Editing a minibinder against a bacterial transcriptional repressor

The target is a bacterial transcriptional repressor, possibly just one domain of it.

Target sequence: MRKTKQRQVVLDIVRSTDAHPTADWVYEQARKVIPNISLGTVYRLLGRLQEEGLVVQLEAGSRKSRFDGQPGPHQHIVCERCGRIADVPDVVDRAATERIEQLTGYRVSTHRVEWFGLCPKCQE

Its site includes a strand running from Ser109 to Gly117, a helix bearing Arg99, Ile100, Leu103 and Thr104, and a nonpolar patch around Val88, Val91, Val92 and Trp115. The 79-residue binder pairs its first strand with that target strand and lays its first helix alongside.

Starting binder sequence: DKKRRSRRTFRILATFRLEEKDIEDEELLRRIGEIILEALIGFVRRKFKDYAIVYNEARLLSEEDGVLRYEFILKLRRQ

Co-folded model of the target and the binder:
Amino acid sequence: MRKTKQRQVVLDIVRSTDAHPTADWVYEQARKVIPNISLGTVYRLLGRLQEEGLVVQLEAGSRKSRFDGQPGPHQHIVCERCGRIADVPDVVDRAATERIEQLTGYRVSTHRVEWFGLCPKCQE
Amino acid sequence: DKKRRSRRTFRILATFRLEEKDIEDEELLRRIGEIILEALIGFVRRKFKDYAIVYNEARLLSEEDGVLRYEFILKLRRQ
Repeated sequence: MRKTKQRQVVLDIVRSTDAHPTADWVYEQARKVIPNISLGTVYRLLGRLQEEGLVVQLEAGSRKSRFDGQPGPHQHIVCERCGRIADVPDVVDRAATERIEQLTGYRVSTHRVEWFGLCPKCQE
Repeated sequence: DKKRRSRRTFRILATFRLEEKDIEDEELLRRIGEIILEALIGFVRRKFKDYAIVYNEARLLSEEDGVLRYEFILKLRRQ
């Protein structure tokens, strides 16, 4: 019961934002609800949520890991200057993967696309 | 600076898992990259209508155990 509550609190926090938070940020929010929660527990819970497919860990160019709890397939763009992450629709859609399958004769089981550029703020 | 706002560069990393372990045909790997590049270009043209794509590049980074990794560069200039 207690671990189930902690898990749900962490999931709700990650889902409460589209800012793609770090584990440290998630921990600071979680301790407001569960004061004695440890950062280690938050890392473990994020790992379990990732294994369950409820959270995706994002690679942000060797920076601290970021987490995405938003449902559905989508891609991300990382600002190369500030590390801000934004959502991008899944540009490599079914039509593109079907063309690859027709060309090769093999099934595309998964695909991942990561975008890098400069965010509007860093373009100023 | 208007010059900085008139240009955009996107670097895109794409990873695909196919059910076949090894694809040794270089022409096939190149054609796969072209299909992905076409999809990326199509999206960028629809999203950034005020820009022209002035450079594009597709590179195969690796092929191992059915996992293909590509890098794409798209450079845009405001029209």

Every structure here is computed, and every change in binding is predicted rather than measured. All edits are in the binder, and each design is made from the best so far, called the working design.

Glu19Asp, Glu20Arg and Leu28Ser leave predicted binding level with the working design. Binder position 19 keeps its backbone hydrogen bond to target Arg107, and position 20 still rests on target Tyr106. The small serine gives up most of leucine's contact with the target helix, at no evident net cost. The edits are not kept.

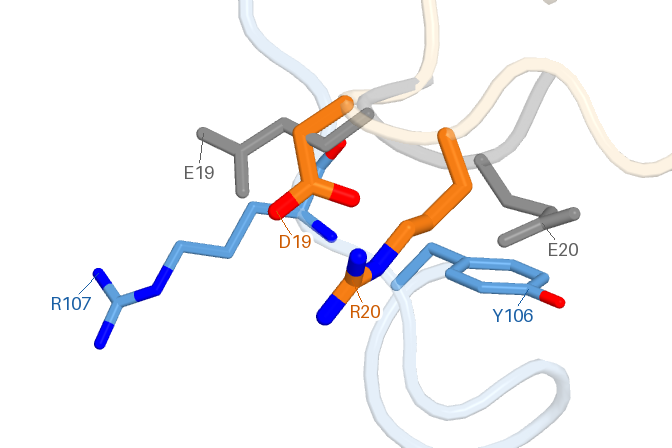
Glu19Asp and Glu20Arg beside target Tyr106 and Arg107, with old side chains gray, new ones orange and target residues blue. The close-ups each come from a single predicted structure, whose polar contacts are dashed; the text counts only contacts that most of the models share.

With Ile12Arg, Ala14Gly and Glu20Asp, predicted binding moves sharply downward, and the edits are dropped. The complex cannot be modelled with confidence. Arginine puts a charge where isoleucine lay against target Trp115, and glycine tends to destabilize strands, so either could be responsible.

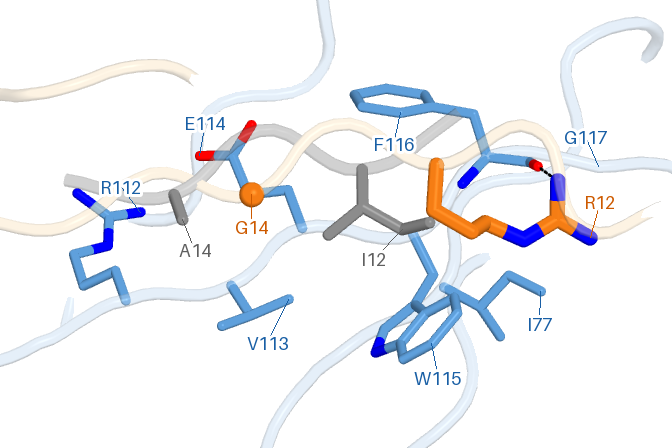
Ile12Arg and Ala14Gly near target Ile77 and Arg112 through Gly117.

The variant with Thr15Ala, Glu20Gly and Glu24Lys seems to have about the same predicted affinity as the working design, which stays. Binder position 15 bonds to target Arg112 through its backbone, which alanine does equally well. Glycine only grazes target Tyr106, and position 24 makes no lasting contact either way.

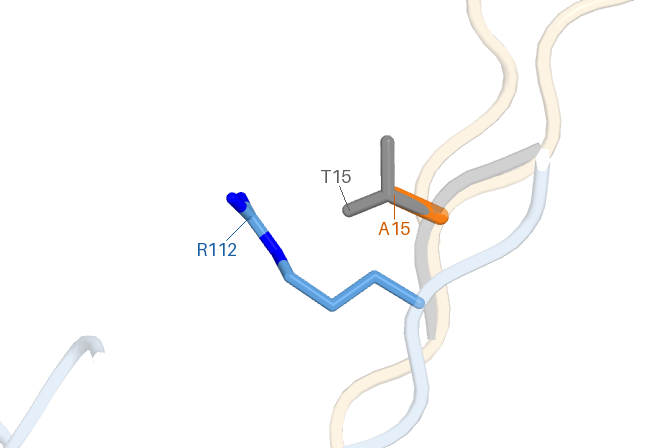
Thr15Ala beside target Arg112.

Arg11Asp, Leu28Phe and Phe43Ile may make the binder far less potent, by prediction, and are discarded. No reliable arrangement of the complex emerges. Binder Arg11 had formed a salt bridge with target Glu80, which aspartate would be expected to repel. The other edits reshape nonpolar contacts with the target helix and patch, so the cause is unresolved.

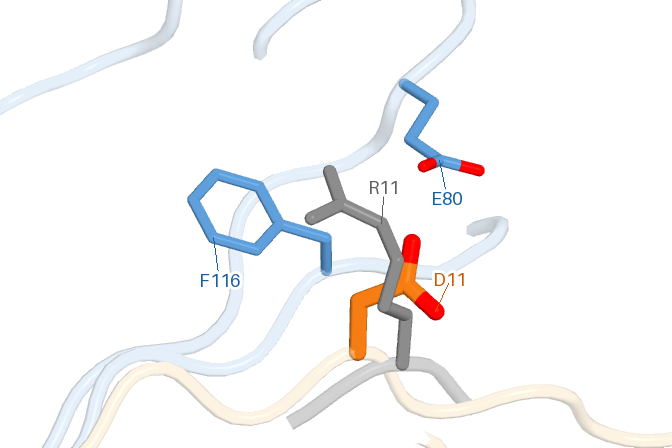
Arg11Asp near target Glu80 and Phe116.

Arg8Lys, Glu24Lys and Leu28Ile leave modelled binding flat, and the working design stands. Lysine 8 preserves arginine's hydrogen bond to target Gln123. Isoleucine 28 meets target Leu103 and Thr104 more lightly than leucine did, again suggesting that close packing there is dispensable.

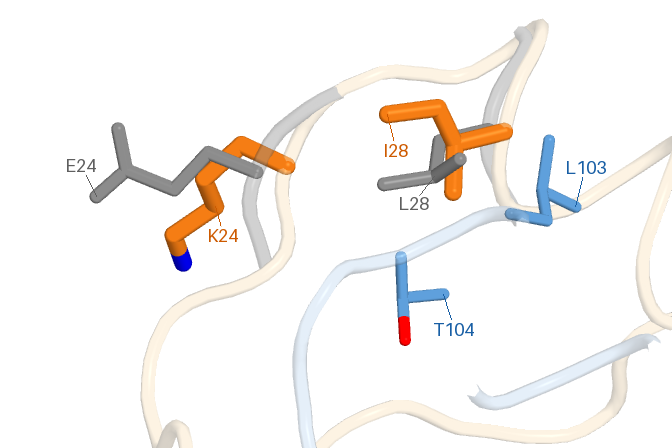
Leu28Ile and Glu24Lys, shown with target Leu103 and Thr104.

For Arg17Leu, Glu20Asp and Leu40Val, the predicted shift is negligible, and none is kept. Leucine 17 retains the backbone bonds to target Ser109 and Thr110, while valine 40 still reaches target Trp115. Aspartate 20 is tolerated on target Tyr106, which points to the two strand edits as the likelier trouble when it appeared before.

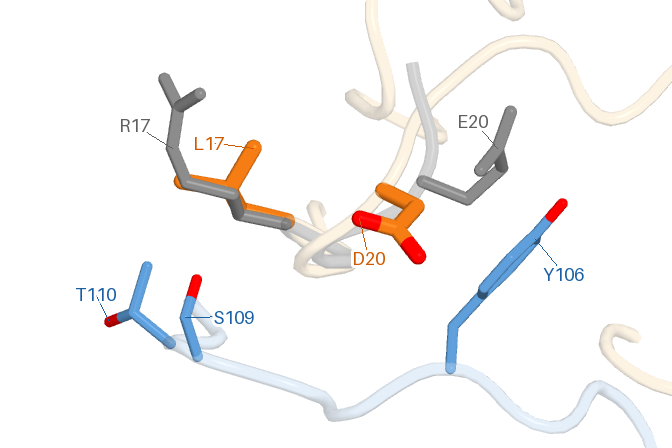
Arg17Leu and Glu20Asp near target Tyr106, Ser109 and Thr110.

With Arg4Gln, Ile32Thr and Leu40Val, computed affinity appears unchanged, so the working design remains. Threonine 32 loses isoleucine's contact with target Thr104 but holds on to target Ile100, perhaps because it has a similar branched shape. Binder position 4 stays clear of the target.

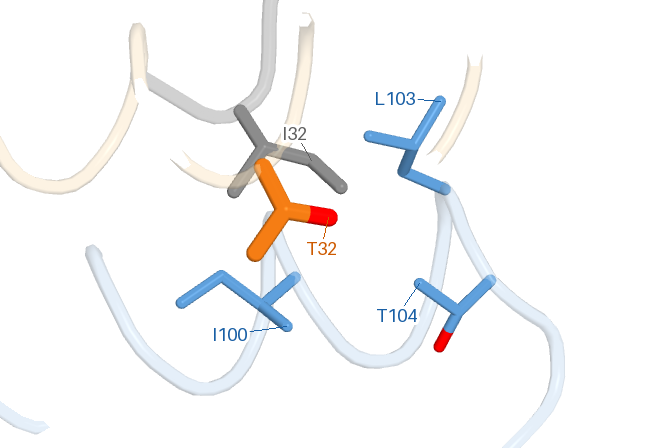
Ile32Thr facing target Ile100, Leu103 and Thr104.

Arg31Gln, Ala39Pro and Phe43Tyr are predicted to make the binder more potent, and this becomes the working design. Glutamine 31 and proline 39 settle against target Leu103 and Val91 respectively, which their predecessors only brushed. Tyrosine 43 keeps the aromatic ring's contacts with target Val88, Pro89, Val91 and Trp115. Binder Phe16 also gains target Thr97, and binder Leu40 gains target Val92. Proline usually strains a helix, yet the fit seems closer, though no single edit can be credited.

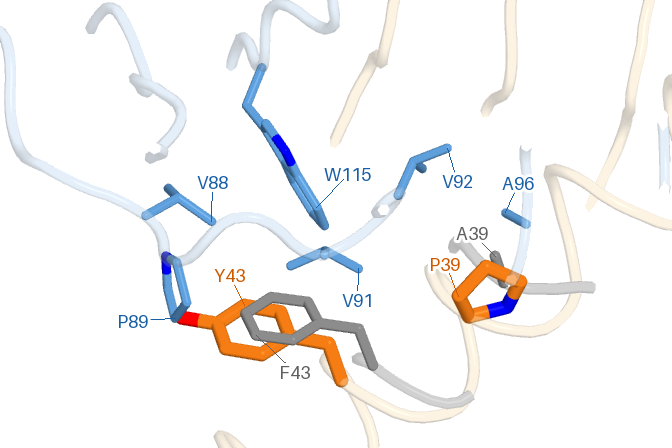
Phe43Tyr and Ala39Pro near target Val88, Pro89, Val91, Val92, Ala96 and Trp115.

Ile12Leu, Phe16Tyr and Leu18Met bring predicted binding down and are set aside. Binder positions 12 and 18 keep their partners, but tyrosine 16 trades target Val92 and Thr97 for Val108, and the binder helix loses several contacts. The added hydroxyl may fit poorly in this largely nonpolar pocket.

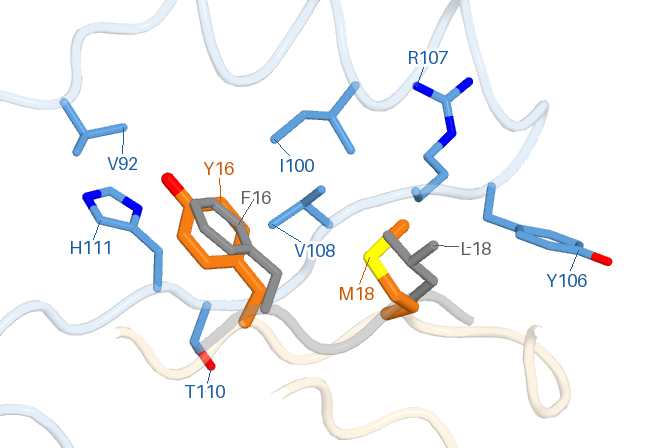
Phe16Tyr and Leu18Met among target Val92, Ile100, Tyr106, Val108 and His111.

With Arg11Leu, Leu28Lys and Leu40Asn, modelled binding heads steeply downward, and the working design holds. Leucine 11 still lies on target Phe116 but cannot form the salt bridge to target Glu80. Asparagine 40 brings a polar amide against target Trp115, and lysine 28 loses target Thr104. The missing charge pair and the polar group in the patch are both plausible causes.

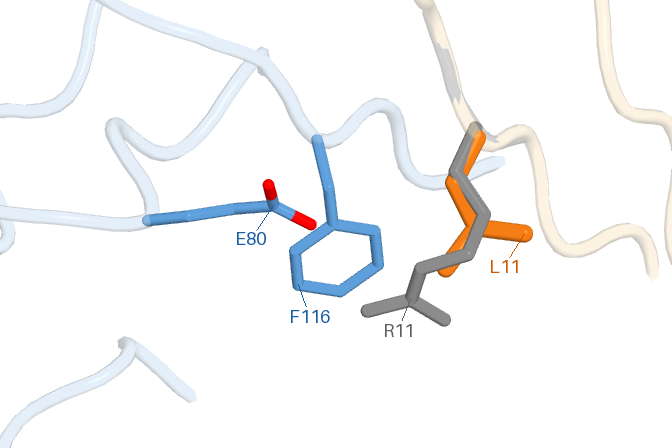
Arg11Leu near target Glu80 and Phe116.

The Arg5Phe, Arg17His and Pro39Phe variant seems to match the working design in predicted affinity and is not adopted. Histidine 17 keeps the same backbone bonds, and position 5 remains away from the target. Phenylalanine 39 swaps target Val91 for Ala95, Ala96 and Arg99, so proline is apparently not the only workable choice.

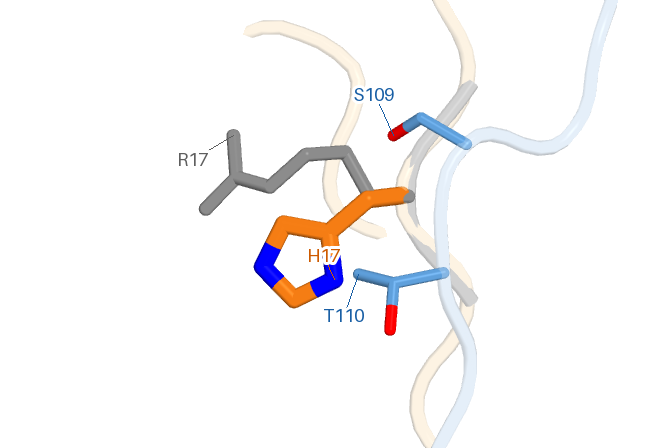
Arg17His beside target Ser109 and Thr110.

Arg5Met, Phe10Gln and Tyr43His may leave the binder less potent, according to the prediction, and are dropped. Glutamine 10 only skims target Ile77 and Trp115, where phenylalanine sat firmly, and the smaller, more polar histidine 43 loses target Pro89. A new contact between methionine 5 and target Leu118 apparently cannot compensate.

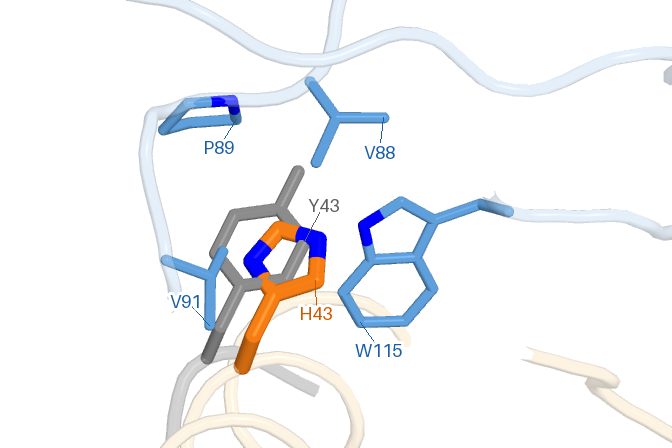
Tyr43His against target Val88, Pro89, Val91 and Trp115.

Arg11Ala, Ala14Tyr and Arg17Leu send predicted binding far down and are not kept. Alanine 11 loses both the salt bridge to target Glu80 and the packing on target Phe116. Tyrosine 14 gains target Val92, His111 and Val113 but may crowd binder Phe16, which loses target Val92 and Thr97. Arg17Leu was tolerated earlier, making it the least likely cause.

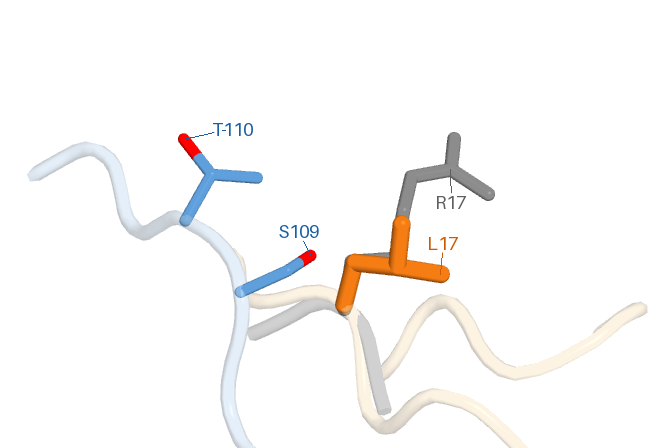
Arg17Leu beside target Ser109 and Thr110.

For Lys21Gly, Gln31Arg and Ile36Val, the predicted direction is upward, giving a new working design. Arginine, restored at position 31, now packs against target Leu103, so that contact does not require glutamine. The shorter valine 36 keeps target Val92 and releases Ile100, while target Val108 passes from binder Leu18 to binder Phe16. Glycine 21, like the lysine, hardly meets target Tyr106. These small shifts do not clearly explain the gain.

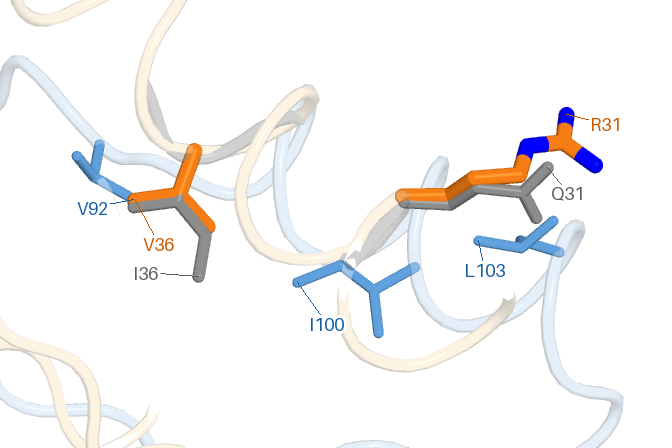
Ile36Val and Gln31Arg near target Val92, Ile100 and Leu103.

With Phe16Gln, Glu38Gln and Leu40Tyr, computed affinity looks much lower, and the edits are discarded. Binder Phe16 had touched target Val92, Thr97, Ile100, Val108 and His111, but glutamine keeps only His111. Neutralizing binder Glu38 removes its salt bridge with target Arg99. Tyrosine 40 adds a hydrogen bond to target Gln75, apparently too little to offset those losses.

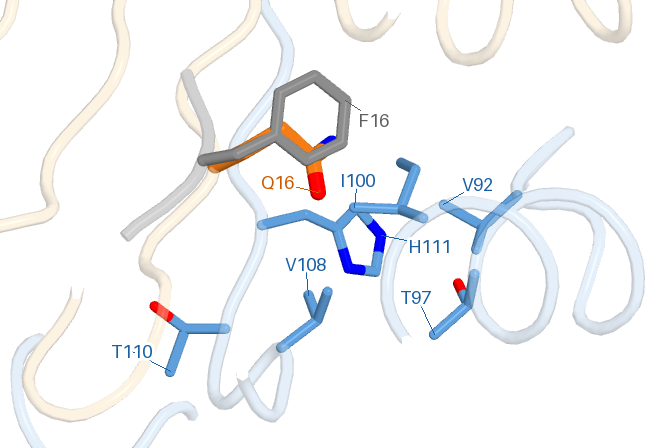
Phe16Gln among target Val92, Thr97, Ile100, Val108, Thr110 and His111.

Asp1Ser, Arg8Lys and Asp22Thr are predicted to leave the binder about equally potent, so nothing is carried forward. Lysine 8 again holds target Gln123, and position 1 makes no lasting contact. Threonine 22 adds a backbone hydrogen bond to target Tyr106 without evident benefit.

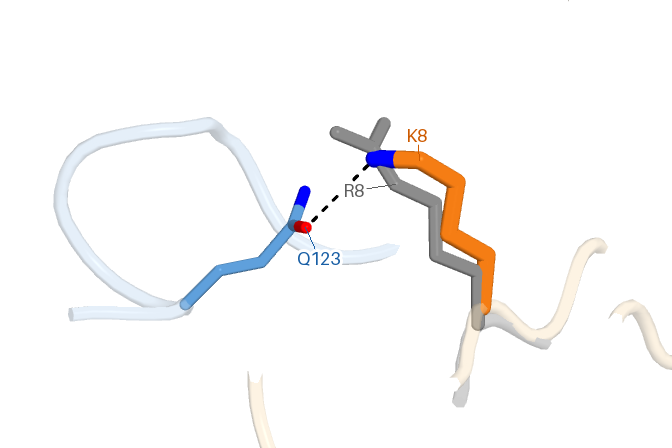
Arg8Lys beside target Gln123.

Thr15Ala, Ile23Val and Glu63Ser leave predicted binding flat and are not taken up. Alanine 15 keeps the backbone pairing with target Arg112, and position 63 lies outside the interface. Valine 23 loses target Thr104 but retains Tyr106, while new contacts from binder Leu18 and Glu20 may balance the loss.

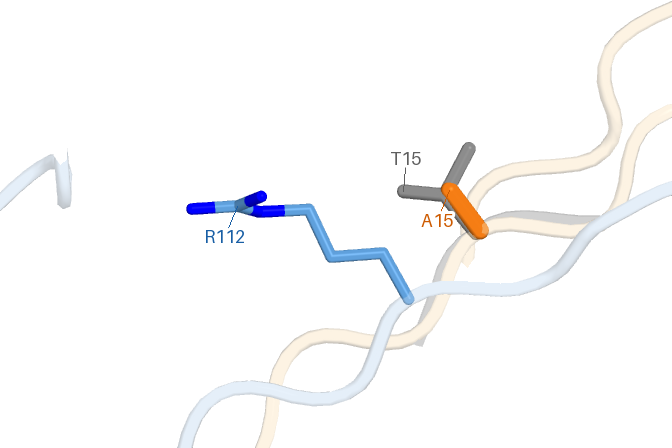
Thr15Ala next to target Arg112.

With Leu18Lys, Ile32Leu and Ile35Tyr, predicted binding turns sharply downward, and the working design stays. The modelled complex is too uncertain to show new contacts. Lysine puts a charge where leucine met target Tyr106, and bulky tyrosine may not fit where isoleucine nestled among target Arg99, Ile100 and Leu103. The changed branching at position 32 could also contribute.

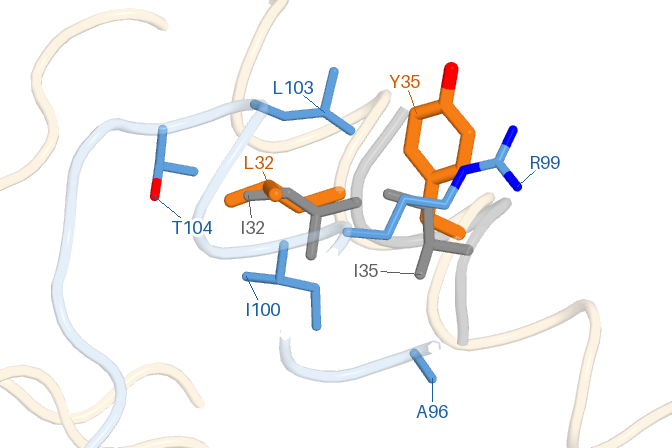
Ile35Tyr and Ile32Leu facing target Ala96, Arg99, Ile100, Leu103 and Thr104.

The variant with Thr15Ala, Glu20Gly and Asp22Thr seems to have the same predicted affinity as the working design and is not kept. Position 15 again pairs through its backbone, and binder positions 20 and 22 only graze target Tyr106 before and after.

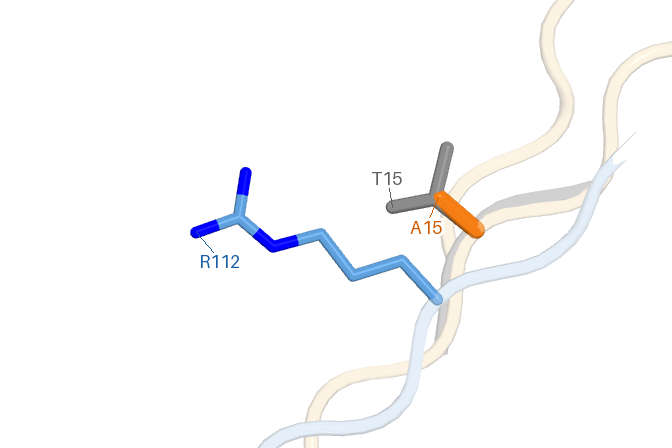
Thr15Ala alongside target Arg112.

The best design overall carries Lys21Gly, Ile36Val, Ala39Pro and Phe43Tyr, with position 31 back at its original arginine. It is predicted to bind far better than the starting design, and its interface is modelled with confidence.

Final binder sequence: DKKRRSRRTFRILATFRLEEGDIEDEELLRRIGEIVLEPLIGYVRRKFKDYAIVYNEARLLSEEDGVLRYEFILKLRRQ

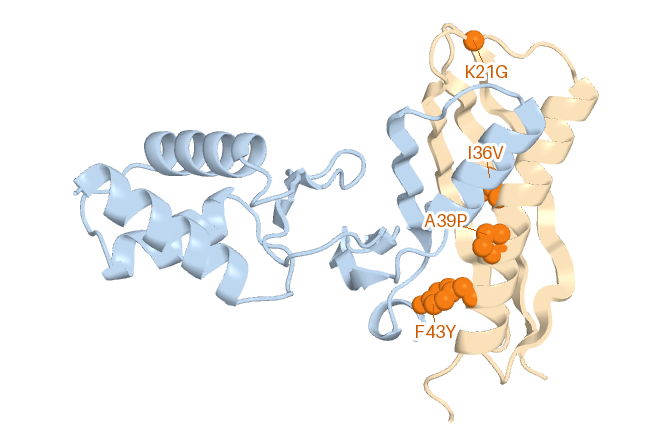
The final complex, with the target pale blue, the binder pale orange and side chains that differ from the start as orange spheres.

The predictions favor a binder that pairs with the target strand through the backbone of positions 11, 13, 15, 17 and 19, with some freedom of side chain at 15, 17 and 19. They favor phenylalanine at 16 in the pocket by target Val92 and Ile100, aromatic rings at 10 and 43 and aliphatic residues at 12 and 40 around target Trp115, and compact nonpolar residues at 18, 35 and 36. Arginine at 11 suits target Glu80, as every design replacing it fares far worse, and glutamate at 38 complements target Arg99. Positions 20, 22, 24 and 39 appear more forgiving. Because edits came in groups, these preferences are inferences, but the predictions argue against polar or charged groups in the nonpolar contacts, extra bulk at 14 or 35, and breaking the salt bridges.